Client: My target is a toxin of the RelE/ParE family, from a bacterial type II toxin-antitoxin system, and my binder is a nanobody.

Target: MHFTFSESASRDVKKLPKNIQKRLRTKLRHCQSAAEPLSFGKRLSKHQVATHRFRVGAYRLLVKQTGQELRILRVRHRKDVYKT

Starting nanobody: QVQLVESGGGLVQPGGSLRLSCAASRSISSFTYMGWYRQAPGKERESVASHHRGLFTIYADSVKGRFTISRDNAKNTVYLQMNSLKPEDTAVYYCTTLLRTSRRLSWGQGTQVTVSS

Folding the sequences together gives this model.
Amino acid sequence: MHFTFSESASRDVKKLPKNIQKRLRTKLRHCQSAAEPLSFGKRLSKHQVATHRFRVGAYRLLVKQTGQELRILRVRHRKDVYKT
Amino acid sequence: QVQLVESGGGLVQPGGSLRLSCAASRSISSFTYMGWYRQAPGKERESVASHHRGLFTIYADSVKGRFTISRDNAKNTVYLQMNSLKPEDTAVYYCTTLLRTSRRLSWGQGTQVTVSS
């Protein structure tokens, strides 16, 4: 499996503190190296677009799985996950 | 469409080095993603290195510190520098990219790397 970023998610990441960007990079590296990358996330059964949610500190990654692609749609602080 | 052609594979002794090249038929400055994957016999294809344009580069744990992805935009070429090679690195190595306007990865034909005494 491989991660990709939507344009919105890329903009979200660029706004994050540099230490959070480094933690995100480390998390994705671990996920990609694991036998079961999806086990690092939570399945979302009622979201219209995202299929999974991953966590990096206080931030959440909304992810859509399509086959072998894990597309990161948004990166939001946990307090903002339920907005928009 | 993007055509990708890998080269630079071969037979090398453990501890040796190789540099893989991936020539692209289009400007690599338009890629949002560039990566190297490998597939060993009887195993699933795995990510080795991935470069997310404007963000960061991710290496698999098994190659971190030994492999380096890079590029030369003037030559439309992506590289994988492989140092301190181990027998476990024996695989077919594939270059892959994603254009900004595409939802599918483009793949090369692969180049064989064999690390053996």

What is the site like?

Consultant: It combines strand residues, including the target's His2 to Phe5, Glu69 and Arg71, with helical ones, including Glu7, Val13, Lys14, Leu24, Arg25, Leu28 and Arg29. Every structure and outcome here is a computed prediction, with no measured affinity behind it. Nanobody numbering simply runs along the chain.

Client: The first variant is I28V/Y33N/T101G. The binder's Tyr33, in CDR1, only grazes target His2 and Phe3, while its Ile28 (CDR1) and Thr101 (CDR3) make no lasting contact. Would it outcompete the starting design?

Consultant: Yes, the prediction is that it would, so it becomes the incumbent. Asn33 rests against target Thr4 and hydrogen-bonds to the backbone of Phe5. Val28 and Gly101 make no steady contact, but CDR3 gains contacts with target Glu7 and Arg71. A small amide may suit the exposed strand edge, though no single mutation can take the credit.

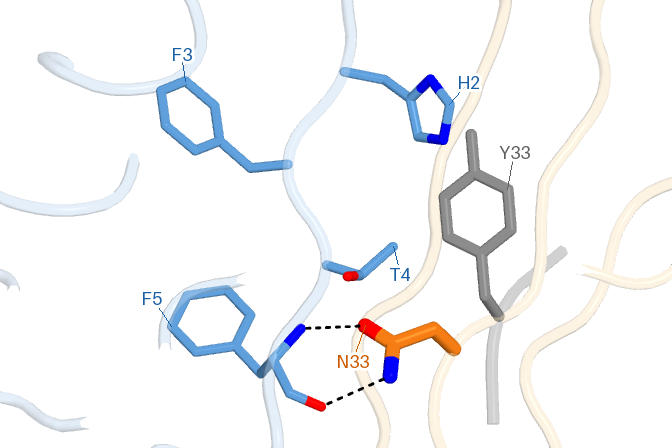
Y33N beside target His2, Phe3, Thr4 and Phe5, with the old side chain gray, the new one orange and target residues blue. Each close-up shows one of several predicted models, with close polar atoms joined by dashes; the description keeps to bonds found in a majority of the models.

Client: The binder's Phe56, in CDR2, lies against target Phe5, Leu24, Arg25 and Leu28. Does F56Q hurt or help binding?

Consultant: It is predicted to hurt badly, and the variant cannot be placed with confidence. Those residues offer a largely greasy surface, which a polar amide probably covers much less well than an aromatic ring.

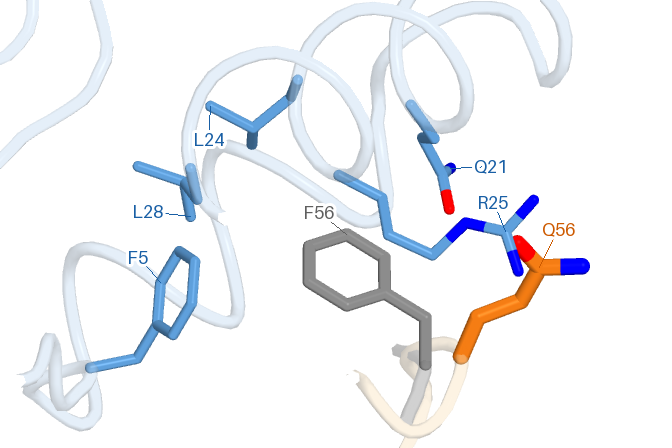
F56Q laid onto the earlier design's pose, with target Phe5, Gln21, Leu24, Arg25 and Leu28.

Client: The binder's His52, also in CDR2, sits against target Phe5. Is the H52K variant a weaker or stronger partner?

Consultant: Much weaker, in the model. Lys52 still touches Phe5 and forms a salt bridge with target Glu7, and the framework gains contacts. But binder Leu55 loses target Ser10 and Lys14, and binder Phe56 loses Leu28. A charge here may unsettle the neighboring hydrophobic packing.

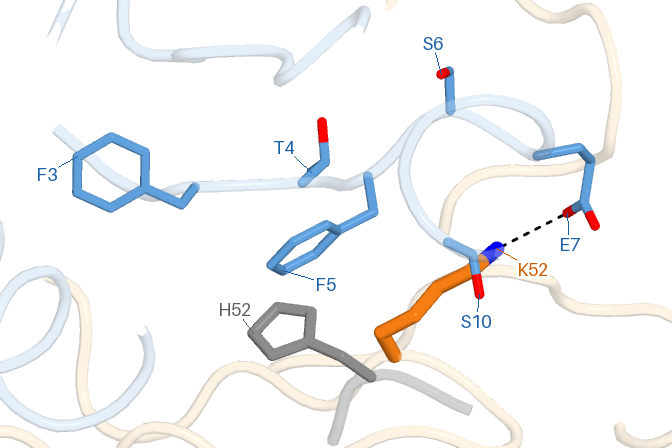
H52K with target Phe3, Thr4, Phe5, Ser6, Glu7 and Ser10.

Client: Does H52I, replacing that same ring beside target Phe5, raise binding?

Consultant: It doesn't; predicted binding is flat. Ile52 keeps the Phe5 contact. Binder Ser50 gains a hydrogen bond to the target's Phe3 backbone, while binder Phe56 loses Leu28. A nonpolar side chain seems acceptable here, but the incumbent stays.

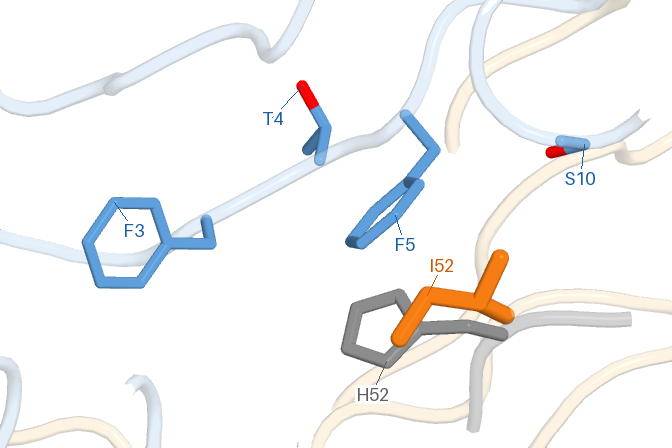
H52I with target Phe3, Thr4, Phe5 and Ser10.

Client: Take N33Y/H52F. The binder's Asn33 holds target Thr4 and the Phe5 backbone, and its His52 touches Phe5. Would this variant outcompete the incumbent?

Consultant: Plausibly not; they are modelled as evenly matched, and neither mutation is kept. Phe52 reaches target Phe3 as well as Phe5, but Tyr33 makes no steady contact. Binder Phe56 also loses Phe5, and CDR3 loses packing on target Glu7 and Arg71. A gain and a loss may be cancelling.

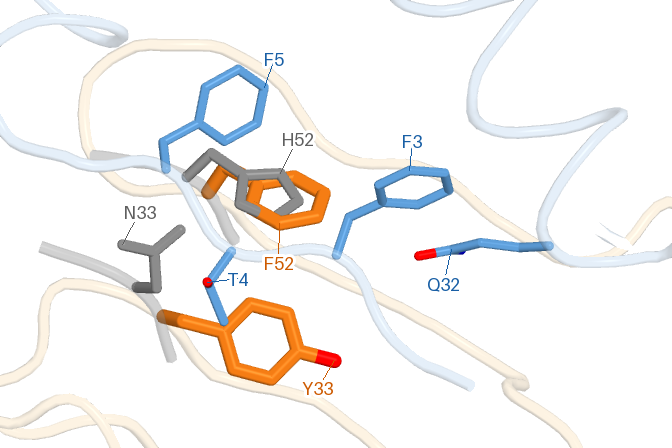
H52F and N33Y with target Phe3, Thr4, Phe5 and Gln32.

Client: The binder's Leu55, in CDR2, nestles among target Phe5, Ser10, Val13 and Lys14, and its Arg100, in CDR3, forms a salt bridge with Glu7. Does L55Q/R100S hurt or help?

Consultant: It hurts severely in the prediction, leaving no reliable binding arrangement. The variant removes both a hydrophobic anchor and a charge pair, so either or both could be responsible.

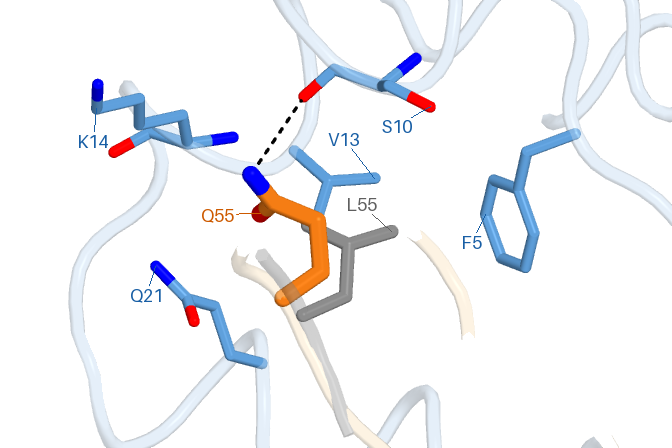
L55Q with target Phe5, Ser10, Val13, Lys14 and Gln21.

Client: In G54D/L105H, the binder's Gly54 (CDR2) starts out just brushing target Lys14, and its Leu105 (CDR3) lies on His2 and Thr4. Is this a weaker or stronger partner?

Consultant: Weaker, the prediction suggests. Asp54 forms a salt bridge with target Lys14, and His105 touches and hydrogen-bonds to His2 but leaves Thr4. Binder Arg53 gains target Phe5 and Glu7, while binder Leu98 loses Arg71 and Arg100 loses Glu7. The new contacts may not repay the loosening of CDR3.

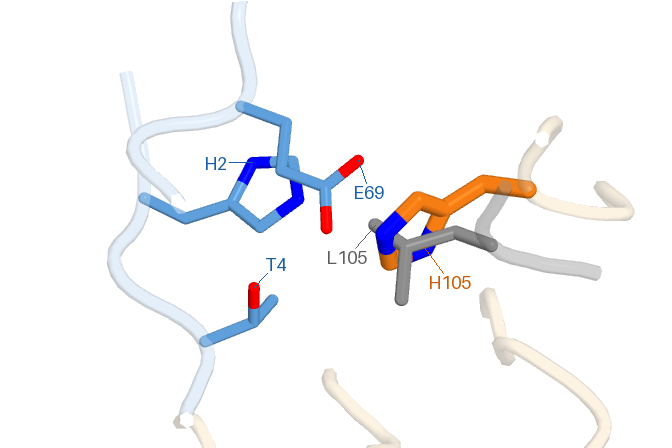
L105H with target His2, Thr4 and Glu69.

Client: Now H52I/R103T/L105H. The binder's His52 touches target Phe5, its Arg103 backbone hydrogen-bonds to Arg71, and its Leu105 covers His2 and Thr4. Does the combination raise binding?

Consultant: It doesn't; it lowers predicted binding sharply. Ile52 and Thr103 keep the old contacts. His105 touches target Thr4 and hydrogen-bonds to Glu69 but leaves His2, and binder Phe56 loses Leu28. H52I alone is neutral, so suspicion falls on the CDR3 mutations, particularly L105H, which the previous variant shares.

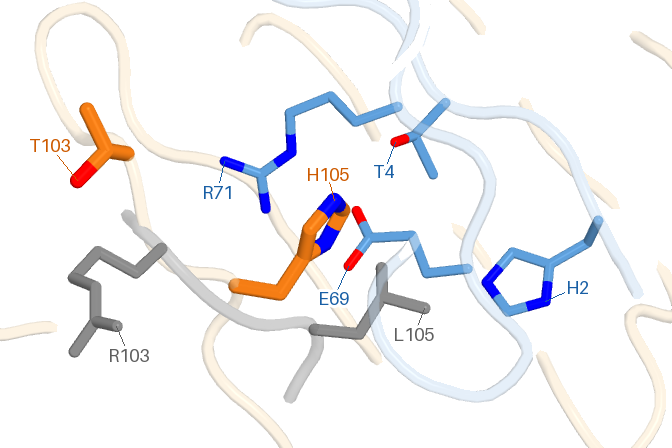
L105H and R103T with target His2, Thr4, Glu69 and Arg71.

Client: N33W/F56S/L98K replaces the binder's Asn33 on the target's strand edge, its Phe56 on the patch around Leu24 and Leu28, and its Leu98 against Thr4 and Arg71. Would it outcompete the incumbent?

Consultant: No, it is expected to lose by a wide margin, and no dependable complex emerges. Losing the Phe56 ring could be enough, judging by F56Q. A bulky tryptophan at the strand and a lysine near target Arg71 may add to the cost.

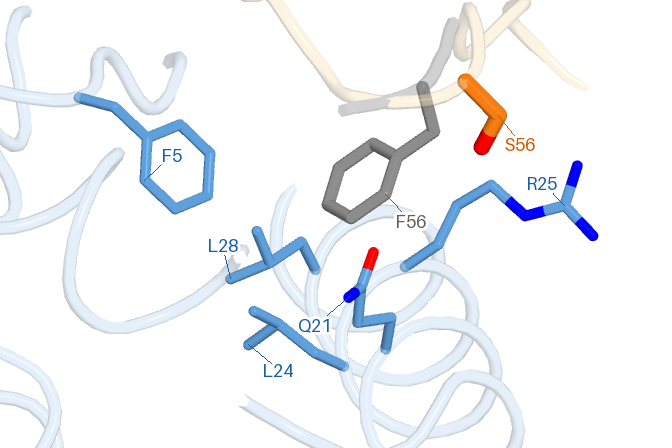
F56S laid onto the earlier design's pose, with target Phe5, Gln21, Leu24, Arg25 and Leu28.

Client: The binder's Arg104, in CDR3, only skims target Thr66, Glu69 and Arg71. Does R104K hurt or help?

Consultant: Neither, as computed, so arginine stays. Lys104 merely grazes target Arg71. Keeping the charge at such a peripheral position probably changes little.

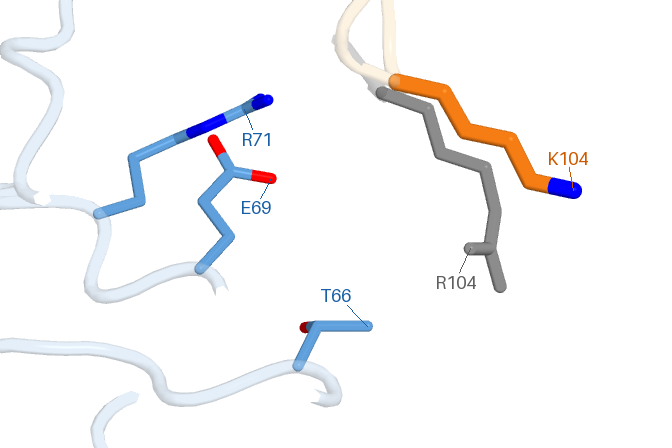
R104K with target Thr66, Glu69 and Arg71.

Client: The binder's Ser102 and Arg103 both hydrogen-bond to target Arg71 through their backbones. Is S102R/R103T a weaker or stronger partner?

Consultant: Stronger, by the prediction, and it becomes the incumbent. Thr103 keeps its backbone bond, while Arg102 hardly reaches Arg71. Binder Gly101 gains a backbone hydrogen bond to target Glu7 as binder Arg100 gives up its salt bridge there. Shifting the positive charge may let the loop settle better, but the contacts don't clearly explain the gain or separate the mutations.

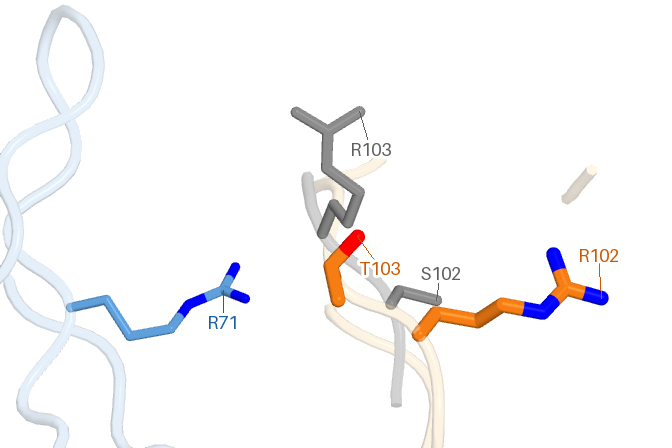
R103T and S102R with target Arg71.

Client: The binder's His52 still sits on target Phe5, and its Arg100 now only brushes Glu7. Does H52N/R100K raise binding?

Consultant: It doesn't; modelled binding falls steeply. Asn52 touches target Phe5 and hydrogen-bonds to its backbone and to Ser10, and Lys100 rests on Glu7. However, binder Gly101 loses its bond to Glu7, Leu105 loses target Thr4, and Trp107 loses target His2. Asparagine may be a poor substitute for a ring beside Phe5, though R100K could share the blame.

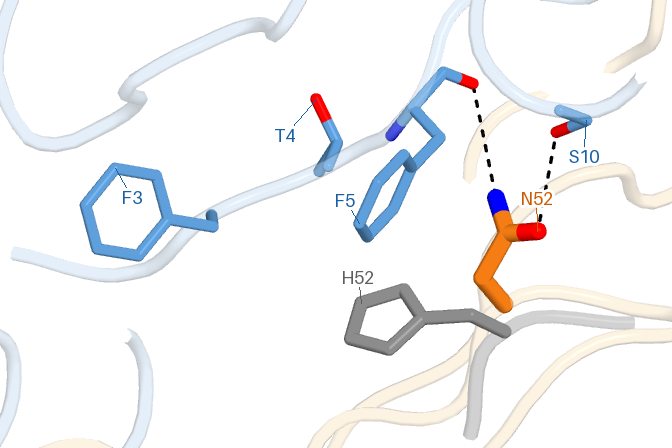
H52N with target Phe3, Thr4, Phe5 and Ser10.

Client: Consider N33S/Y59I. The binder's Asn33 engages target Thr4 and the Phe5 backbone, while its Tyr59, in CDR2, has only a glancing contact with Arg29. Would it outcompete the incumbent?

Consultant: No, it is predicted to fall far behind. Ser33 scarcely reaches the strand, and Ile59 remains marginal. Binder Arg100 regains its salt bridge with target Glu7, but Trp107 loses target His2. Serine is probably too short for asparagine's backbone hydrogen bond, though a cost from Y59I isn't excluded.

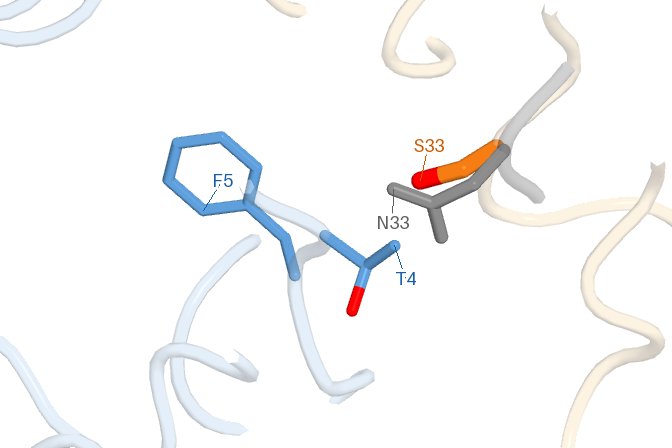
N33S with target Thr4 and Phe5.

Client: The binder's Ile58, in CDR2, leans on target Leu28 and Arg29, and its Gly101 backbone bonds to Glu7. Does I58Q/G101R hurt or help?

Consultant: It is computed to hurt greatly, and the binder's position becomes uncertain. Glutamine may weaken the hydrophobic contact with the helix, and arginine may crowd a turn that glycine allows. Their effects can't be separated.

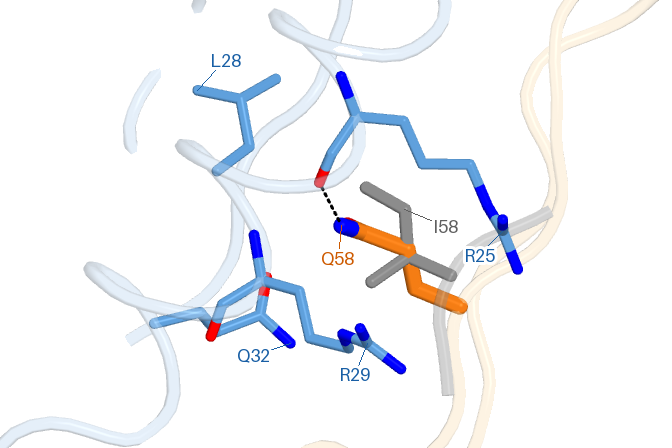
I58Q with target Arg25, Leu28, Arg29 and Gln32.

Client: What about L105H alone? The binder's Leu105 now spans target His2, Thr4 and Glu69. Weaker or stronger?

Consultant: Far weaker, it appears from the prediction. His105 offers just a hydrogen bond to target His2. Binder Gly101 loses Glu7 and Trp107 loses His2, although Arg100 recovers its salt bridge. Every variant with this mutation fares worse, suggesting that leucine's broad packing on the strands matters more than a polar link.

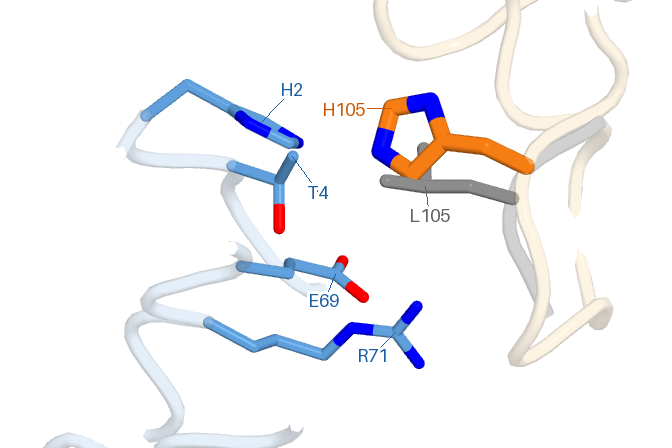
L105H with target His2, Thr4, Glu69 and Arg71.

Client: The binder's Leu55 contacts target Phe5, Ser10, Val13 and Lys14. Does L55I raise binding?

Consultant: It doesn't; expected binding is about level, so leucine stays. Ile55 loses target Lys14 but keeps the rest. Hydrophobic bulk of this size probably matters more than its exact branching.

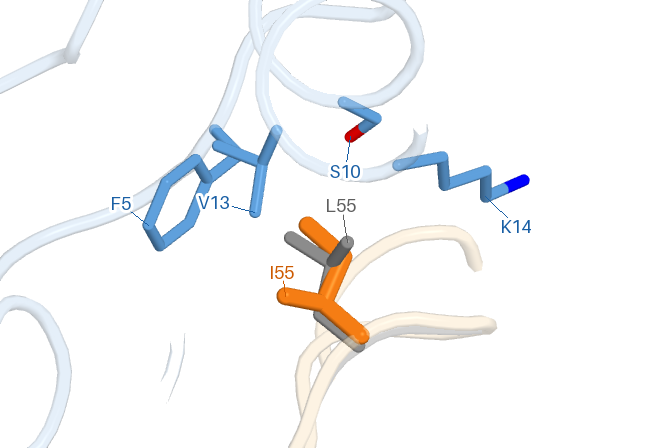
L55I with target Phe5, Ser10, Val13 and Lys14.

Client: And H52F alone, where the binder's histidine touches target Phe5? Would that variant outcompete the incumbent?

Consultant: Yes, it is predicted to, and it takes over. Phe52 lies against both target Phe3 and Phe5, probably giving fuller aromatic packing. The earlier tie for N33Y/H52F may reflect the loss of Asn33, although CDR3 also differs between those designs.

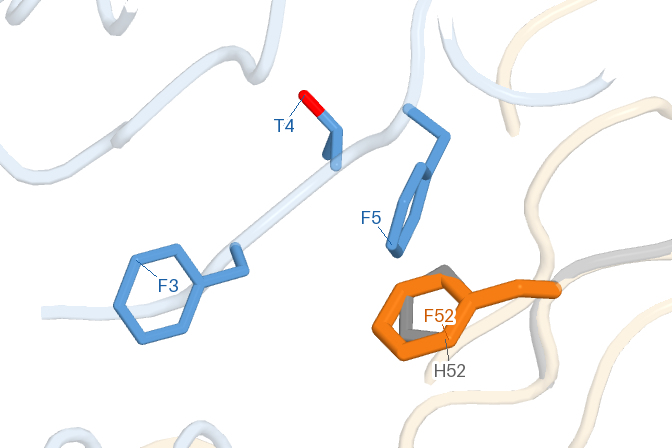
H52F with target Phe3, Thr4 and Phe5.

Client: Which design is best overall?

Consultant: That one, carrying I28V/Y33N/H52F/T101G/S102R/R103T. Its interface is modelled with confidence, and it is predicted to bind far better than the start.

Final nanobody: QVQLVESGGGLVQPGGSLRLSCAASRSVSSFTNMGWYRQAPGKERESVASHFRGLFTIYADSVKGRFTISRDNAKNTVYLQMNSLKPEDTAVYYCTTLLRGRTRLSWGQGTQVTVSS

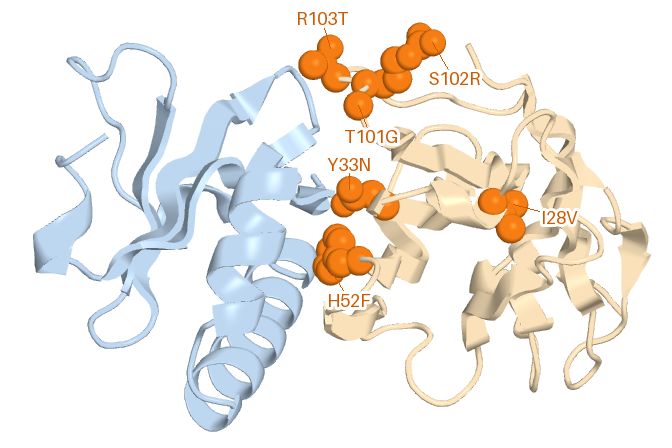
The whole final complex, with the target pale blue, the binder pale orange and side chains that differ from the start as orange spheres.

Client: So what does this target want from a binder?

Consultant: The predictions favor a hydrophobic CDR2 around target Phe5. That means phenylalanine at binder position 52, leucine or isoleucine at 55, and phenylalanine at 56 against the target's Leu24 and Leu28. Isoleucine at 58 seems worth keeping too.

Along the strands, they favor binder Asn33 reaching the target's Phe5 backbone and binder Leu105 covering His2, Thr4 and Glu69. The binder's Gly101 and Thr103 add backbone hydrogen bonds to target Glu7 and Arg71. Its framework residues Tyr37, Ser47 and Asp61 meet target His2, Gln32 and Arg29 respectively, though no variant tests them.

The predictions argue against lysine at binder position 52, glutamine at 56 and histidine at 105. Less directly, they discourage asparagine at 52, glutamine at 55 or 58, and shortening Asn33. Above all, they disfavor trading hydrophobic packing for an extra salt bridge or hydrogen bond.